The target is TsaB, the dimerization subunit of the tRNA (adenosine(37)-N6)-threonylcarbamoyltransferase complex. The site is a largely helical surface, with a few loop residues at its margins.

Target sequence: MHAILALETSVAQASVVLWLDGGIHFEQTFTTDRSHNSMIFDPLEEALGILGKKRLDLVVAGTGPGSYSGTRVGIAAGQGLAIAHKCPAVGIGSLGATPEARAEGPSIAIGDARRGLYYLSTIQNSGEASEPELMDAAAFQQRLTEAADHRLFTLDDPDKLGLDENLRARVIRSRPEARWLLDLWLHLPADRQQALHTTPLAPAYLRPPFTSKAKPGHPLLR

The starting design is a three-helix minibinder of 66 residues: SKTEEEQLDELLELLKSGKDLSVEEFIERLEKYLEKKKEKSDDDDDDVIEVLEVLIRLLKYVKKNK

Predicted starting complex, target first:
Amino acid sequence: MHAILALETSVAQASVVLWLDGGIHFEQTFTTDRSHNSMIFDPLEEALGILGKKRLDLVVAGTGPGSYSGTRVGIAAGQGLAIAHKCPAVGIGSLGATPEARAEGPSIAIGDARRGLYYLSTIQNSGEASEPELMDAAAFQQRLTEAADHRLFTLDDPDKLGLDENLRARVIRSRPEARWLLDLWLHLPADRQQALHTTPLAPAYLRPPFTSKAKPGHPLLR
Amino acid sequence: SKTEEEQLDELLELLKSGKDLSVEEFIERLEKYLEKKKEKSDDDDDDVIEVLEVLIRLLKYVKKNK
């Protein structure tokens, strides 16, 4: 008997799912932006109403990349609910919570890491996205050319990734969703689930270019 | 004062510290933090205040329905 709340807020079209006893009992998308963070309350209150007096056994939150404030609002809400229900809260990278990452076949998530850099993240056998690898435009195009057998997807506008026409034609625009976050969690190997339970829920971030005085943890995309 | 980004990160650190508290103690800590933020804030568009109010309302809802 399991009650799981999944919450994905790393993009403006956010979503929440309540899963009970082997099925989705509530699913809602809602729009969030930097001026309307309270939009998350009504979907969460409705999900909690359906849950009733039952306790959540787990909260799963998307950790980005994506909107800086949106991701953090969702993590804060998820952590607060986990505290109130005295249950774990785990974070899963939002790139794995996409239809493209969940589909069969190898895939790579790509995006703009700003400051002339791009990121590449391979979807691993577990279904999780690897830690994003930063590179310049030339290396980016070469890596994607070499990965001809991979499906390419992005959370960004594909026209703004600086790709030549042949590569651009391969790129699918996607977004993460709480239903895919839940699906990823439910299909993770037990050792990956255990590892996530021991990792504090926190937003994911891209590492800045190295210097001893760099501001570690500045999120390029979150 | 601090940027919105710095305040949101500060809130996330506060939430990490609350995992060992009762729900009642955690709500009280959040309410004190909210009161402090409102004393320094000059408008209703402060994202951190809005998030805190939502979070406190959610926690009270969960407590009421135990």
């Amino acid at each position: 008997m399991h009650a799981i709340l999944a919450l994905e807020t790393s993009v403006a079209q956010a979503s929440v799912v309540l899963w009970l006893d082997g099925g989705i009992h509530f699913e809602q998308t809602f729009t969030t932006d930097r001026s309307h963070n309270s939009m998350i309350f009504d979907p969460l209150e409705e999900a909690l109403g359906i849950l009733g007096k039952k306790r959540l056994d787990l909260v799963v939150a998307g950790t980005g990349p994506g909107s800086y404030s949106g991701t953090r609002v969702g993590i804060a809400a998820g952590q607060g609910l986990a505290i109130a229900h005295k249950c774990p809260a785990v974070g899963i990278g939002s790139l794995g919570a996409t239809p493209e990452a969940r589909a069969e076949g190898p895939s790579i998530a790509i995006g703009d890491a700003r400051r002339g850099l791009y990121y590449l993240s391979t979807i691993q056998n577990s279904g999780e996205a690897s830690e994003p690898e930063l590179m310049d435009a030339a290396a980016f195009q070469q890596r994607l050319t070499e990965a001809a057998d991979h499906r390419l997807f992005t959370l960004d506008d594909p026209d703004k990734l600086g790709l030549d026409e042949n590569l651009r034609a391969r790129v699918i625009r996607s977004r993460p969703e709480a239903r895919w976050l839940l699906d990823l969690w439910l299909h993770l190997p037990a050792d990956r689930q255990q590892a996530l339970h021991t990792t504090p829920l926190a937003p994911a971030y891209l590492r800045p270019p190295f210097t001893s005085k760099a501001k570690p943890g500045h999120p390029l995309l979150r | 004062s601090k940027t919105e980004e710095e305040q949101l990160d500060e809130l996330l650190e506060l939430l990490k510290s609350g995992k060992d508290l009762s729900v009642e103690e955690f709500i009280e800590r959040l309410e004190k933090y909210l009161e402090k933020k409102k004393e320094k804030s000059d408008d209703d568009d402060d994202d951190v205040i809005e998030v805190l109010e939502v979070l406190i309302r959610l926690l009270k809802y969960v407590k009421k329905n135990k």

The target's A76, A77, G80 and A84 form a low stretch of helix, flanked by larger hydrophobic residues such as F41, L44, I75 and I83. Toward one end lie the more polar R34, N37, Y68 and R72. The binder meets this surface mainly with helices 1 and 3, and helix 2 adds a small patch.

The structures and binding outcomes that follow are in silico predictions, not measurements. Each mutant is made from the baseline, the best design so far, and is compared with it.

The first mutant, N65Q, ranks about the same as the starting design. Near the end of binder helix 3, N65 only grazes the target's G52 and K53. The longer glutamine also brushes L48 and G49, but such glancing contact seems to add little, and the mutation is not kept.

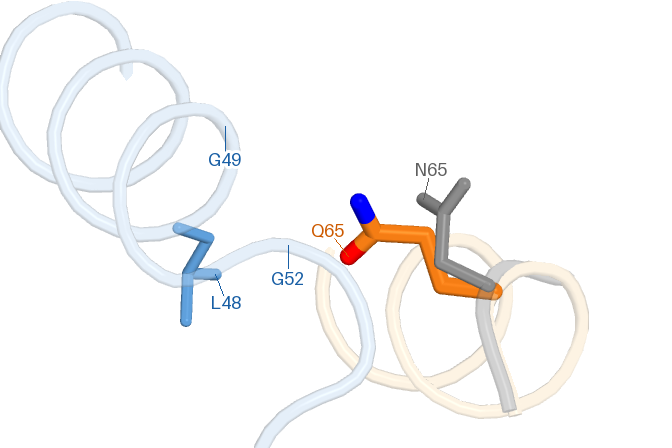
N65Q beside target L48, G49 and G52, with the old side chain in gray, the new one in orange and target residues in blue. Each close-up shows one of several predicted models, with close polar atoms joined by dashes; a bond that most other predictions lack is treated as absent in the text.

R57K also leaves the ranking essentially unchanged. Arginine and lysine at this helix 3 position both rest against the target's F41. Each has a long aliphatic stem and a positive tip, which probably makes them interchangeable here. R57 stays.

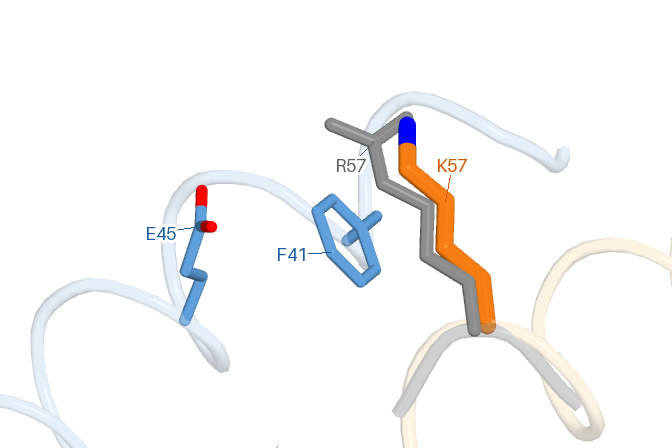
R57K with target F41 and E45.

With L55R, the design is expected to be a much weaker binder. L55, in helix 3, lightly touches the target's A76, A77 and G80, whereas the mutant cannot be placed on the target with confidence. A long, charged side chain probably finds neither room nor a polar partner over these small residues. The leucine is retained.

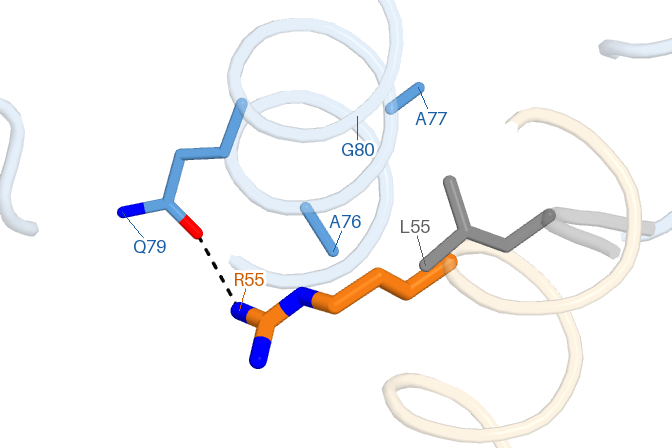
L55R with target A76, A77, Q79 and G80.

L12I ranks worse and is set aside. From helix 1, L12 nestles among the target's R72, I75, A76 and P203. Isoleucine loses the contact with A76 while keeping the others. The two side chains are the same size but branch at different carbons, so shape appears to matter here as well as hydrophobicity.

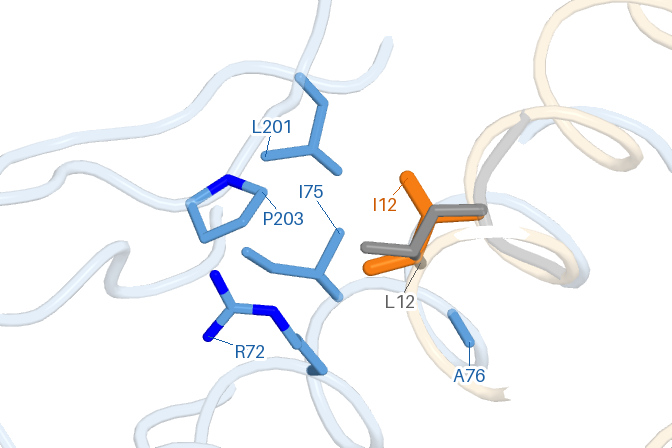
L12I among target R72, I75, A76, L201 and P203.

The mutant L59F ranks far worse. L59 of helix 3 lies against the target's G80, and with phenylalanine there is no reliable model of the complex. Glycine lets a neighboring helix approach closely, and a rigid ring may prevent that approach. The baseline stands.

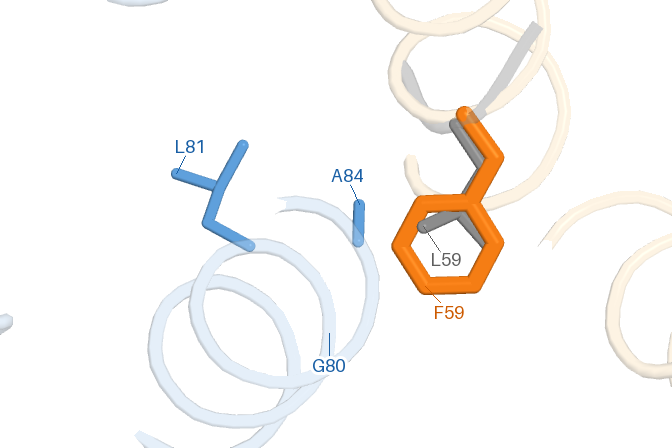
L59F with target G80, L81 and A84.

L55F is expected to be a far weaker binder than the baseline. The ring presses on the target's A76 and G80 more fully than leucine does, but the binder's L15 loses its packing on target Q79. Taken with L55R, this suggests that the space at position 55 is limited, and that extra bulk disturbs the surrounding fit. The mutation is dropped.

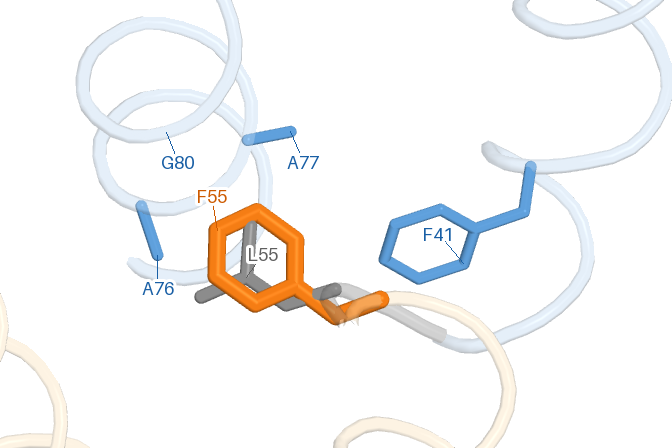
L55F with target F41, A76, A77 and G80.

D47F ranks far better. In helix 3, D47 makes only faint contact with the target's R34, S35 and N37. Phenylalanine packs against R34 and N37 and extends to S69 and V73. The likely benefit is that a broad nonpolar ring covers surface that the short carboxylate leaves unused, including the valine and the carbon portions of polar side chains. This mutant becomes the baseline.

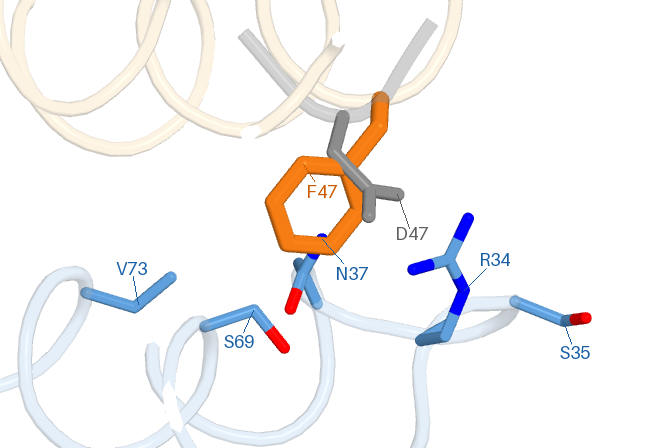
D47F among target R34, S35, N37, S69 and V73.

Adding F26L gives a design that is expected to be a much stronger binder still. Both phenylalanine and leucine at this helix 2 position pack on the target's I83, so the local contacts do not explain the gain. Elsewhere, the binder's V51 regains the contact with target V73 that it has in the starting design. The smaller side chain may let the helices settle more comfortably. The baseline now carries D47F and F26L.

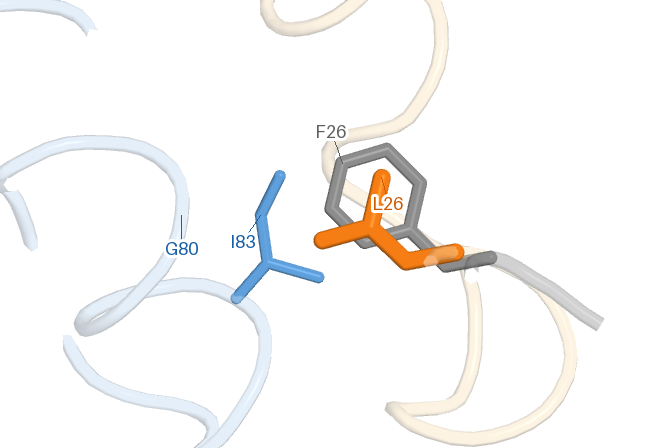
F26L with target G80 and I83.

K16Q makes no appreciable difference to the ranking. K16, in helix 1, leans on the target's P200. Glutamine instead forms hydrogen bonds to target Q79 and the backbone of L201. New hydrogen bonds need not be a net gain, because they replace bonds to water and, in this case, a packing contact. K16 remains.

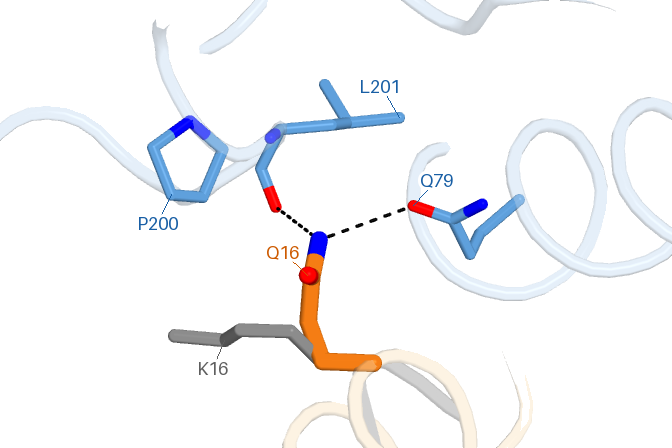
K16Q with target Q79, P200 and L201.

R57V is expected to be a weaker binder. Arginine reaches the target's F41, but valine makes no lasting contact with the target. Since lysine serves about as well as arginine, length is a plausible requirement, although charge and valine's lower helix propensity may also contribute. The mutation is rejected.

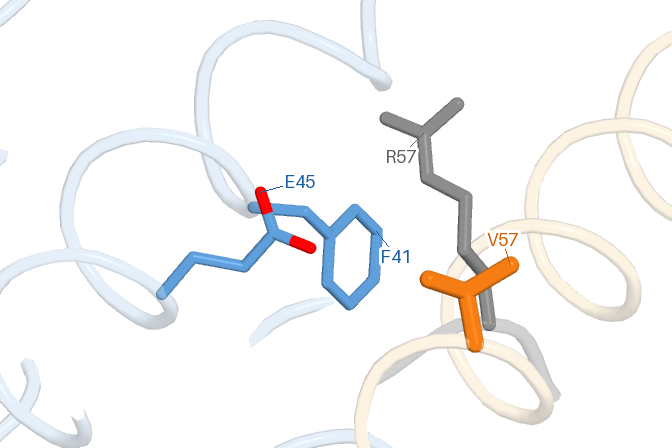
R57V with target F41 and E45.

For L12W, the ranking is far worse. Tryptophan still packs on the target's R72, I75 and A76, but exchanges P203 for Q79, and the contacts along helix 1 rearrange. The binder's E5 gains a salt bridge to R72 and a hydrogen bond to Y205, and its L15 reaches I83. Meanwhile, binder L8 leaves S69, and D9 loses both its hydrogen bond to Y68 and its salt bridge to R72. The large ring apparently displaces the helix, and the new contacts do not compensate. L12 is kept.

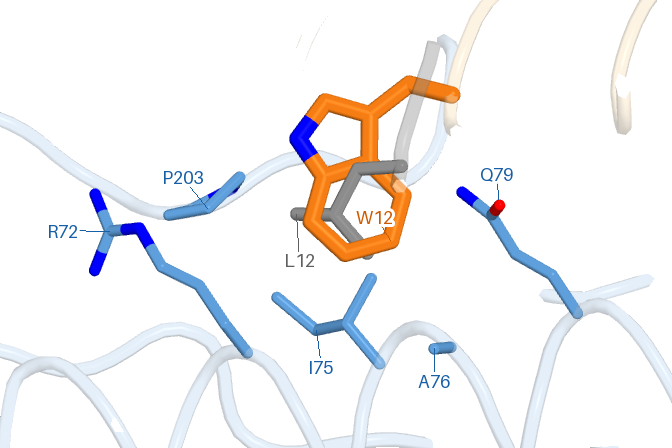
L12W among target R72, I75, A76, Q79 and P203.

V62I ranks level with the baseline. V62, late in helix 3, sits against the target's A84 and H85, and isoleucine reaches L48 as well. The added carbon seems to be tolerated without benefit, so valine stays.

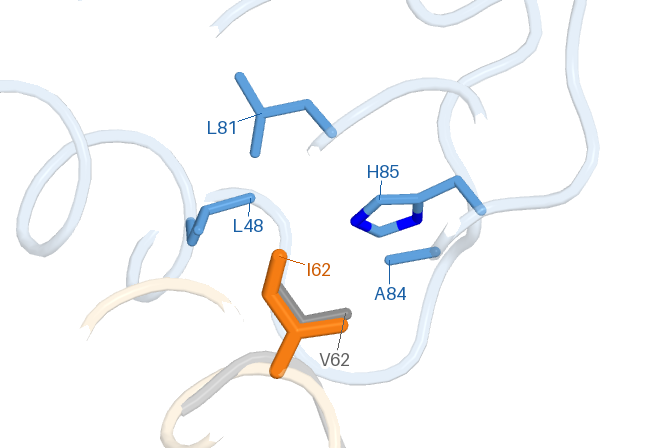
V62I with target L48, L81, A84 and H85.

R57K, now made on the baseline with D47F and F26L, again ranks about the same. Lysine preserves the packing on the target's F41, consistent with a need for a long side chain rather than for arginine in particular. The baseline is unchanged.

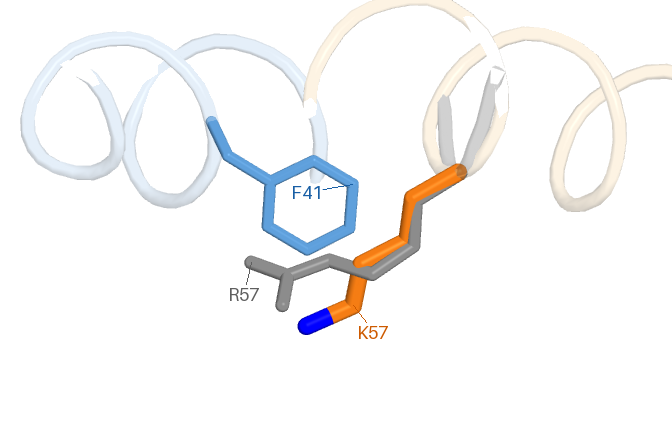
R57K with target F41.

The L12F mutant is expected to be a much weaker binder. Phenylalanine touches the same target residues as leucine: R72, I75, A76 and P203. The binder's L8, however, moves from S69 to Y68, its L15 picks up I83, and its D9 again loses the bonds to Y68 and R72. Both aromatic replacements thus disrupt the same polar contacts, probably by crowding helix 1 out of position. This mutation is also discarded.

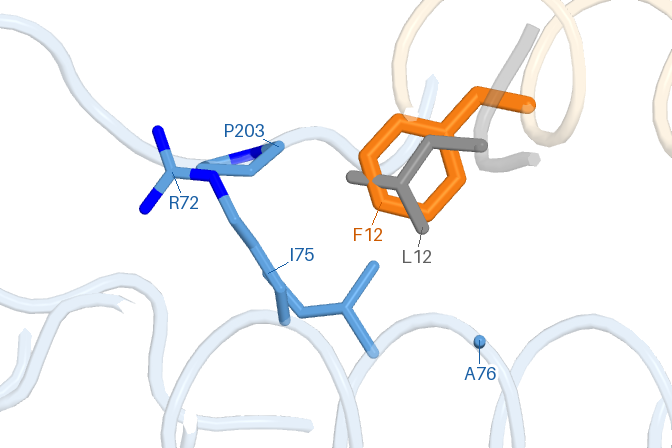
L12F among target R72, I75, A76 and P203.

E4L ranks neither better nor worse to any clear degree. E4, at the start of helix 1, forms a salt bridge with the target's R34, which leucine only skims. Elsewhere, the backbone of binder F47 gains a hydrogen bond to N37, and binder K66 comes near the like-charged R55 of the target. The salt bridge may be worth little, or these changes may offset one another. E4 is retained.

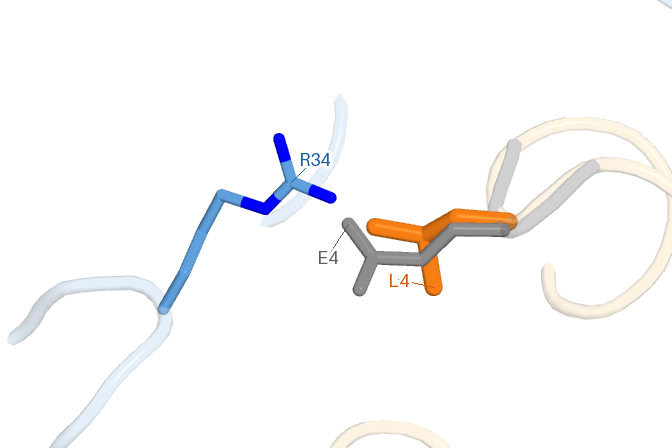
E4L with target R34.

L15W ranks far worse and is not adopted. L15 of helix 1 packs on the target's A76 and Q79. Tryptophan instead lies against I83 and K86, with hydrogen bonds from its side chain to the backbone of I83 and from its own backbone to K86. The whole binder shifts, separating its L8 from S69 and its D9 from Y68 and R72. The ring seems too large for the leucine's place.

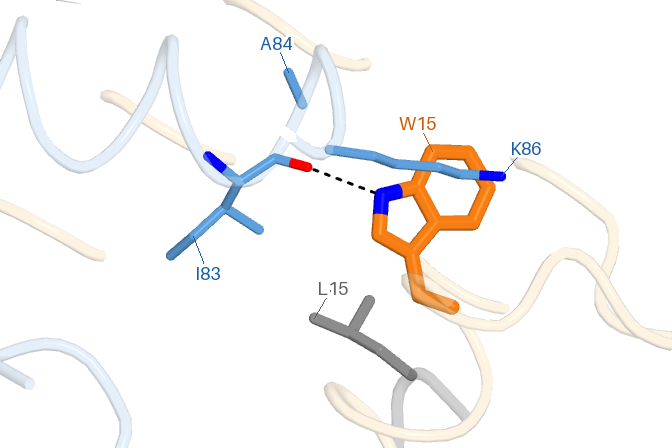
L15W with target I83, A84 and K86, showing the old binder laid onto the new pose.

The best design overall combines D47F and F26L. It ranks far better than the starting design, and its interface is predicted with confidence.

Final sequence: SKTEEEQLDELLELLKSGKDLSVEELIERLEKYLEKKKEKSDDDDDFVIEVLEVLIRLLKYVKKNK

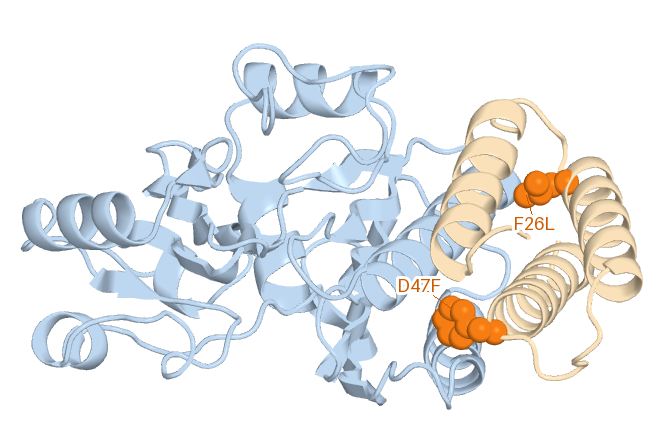
The final complex, with the target in pale blue, the binder in pale orange and the side chains that differ from the start as orange spheres.

For this target, the predictions favor a close aliphatic fit over the low helix running from A76 to A84. Leucine is preferred at binder positions 12, 15, 26, 55 and 59. Aromatic rings fare much worse at each of them, as does arginine at 55, and even isoleucine falls short at 12. The place that rewards a ring is binder position 47, where phenylalanine covers the target's R34, N37, S69 and V73.

The rest of helix 3 supplies hydrophobic packing through V51, V54, L58, Y61 and V62. Of these, only position 62 is varied, and it accepts isoleucine as well. Position 57 favors a long arginine or lysine that reaches the target's F41. In helix 1, D9 bonds to the target's Y68 and R72. It is never mutated itself, but those bonds are lost in several of the poorest mutants, so they appear worth preserving. Peripheral positions 4, 16 and 65 tolerate the replacements tried, with no predicted gain. Above all, the predictions argue against adding bulk where the helices already lie close, even when the larger side chain makes new contacts.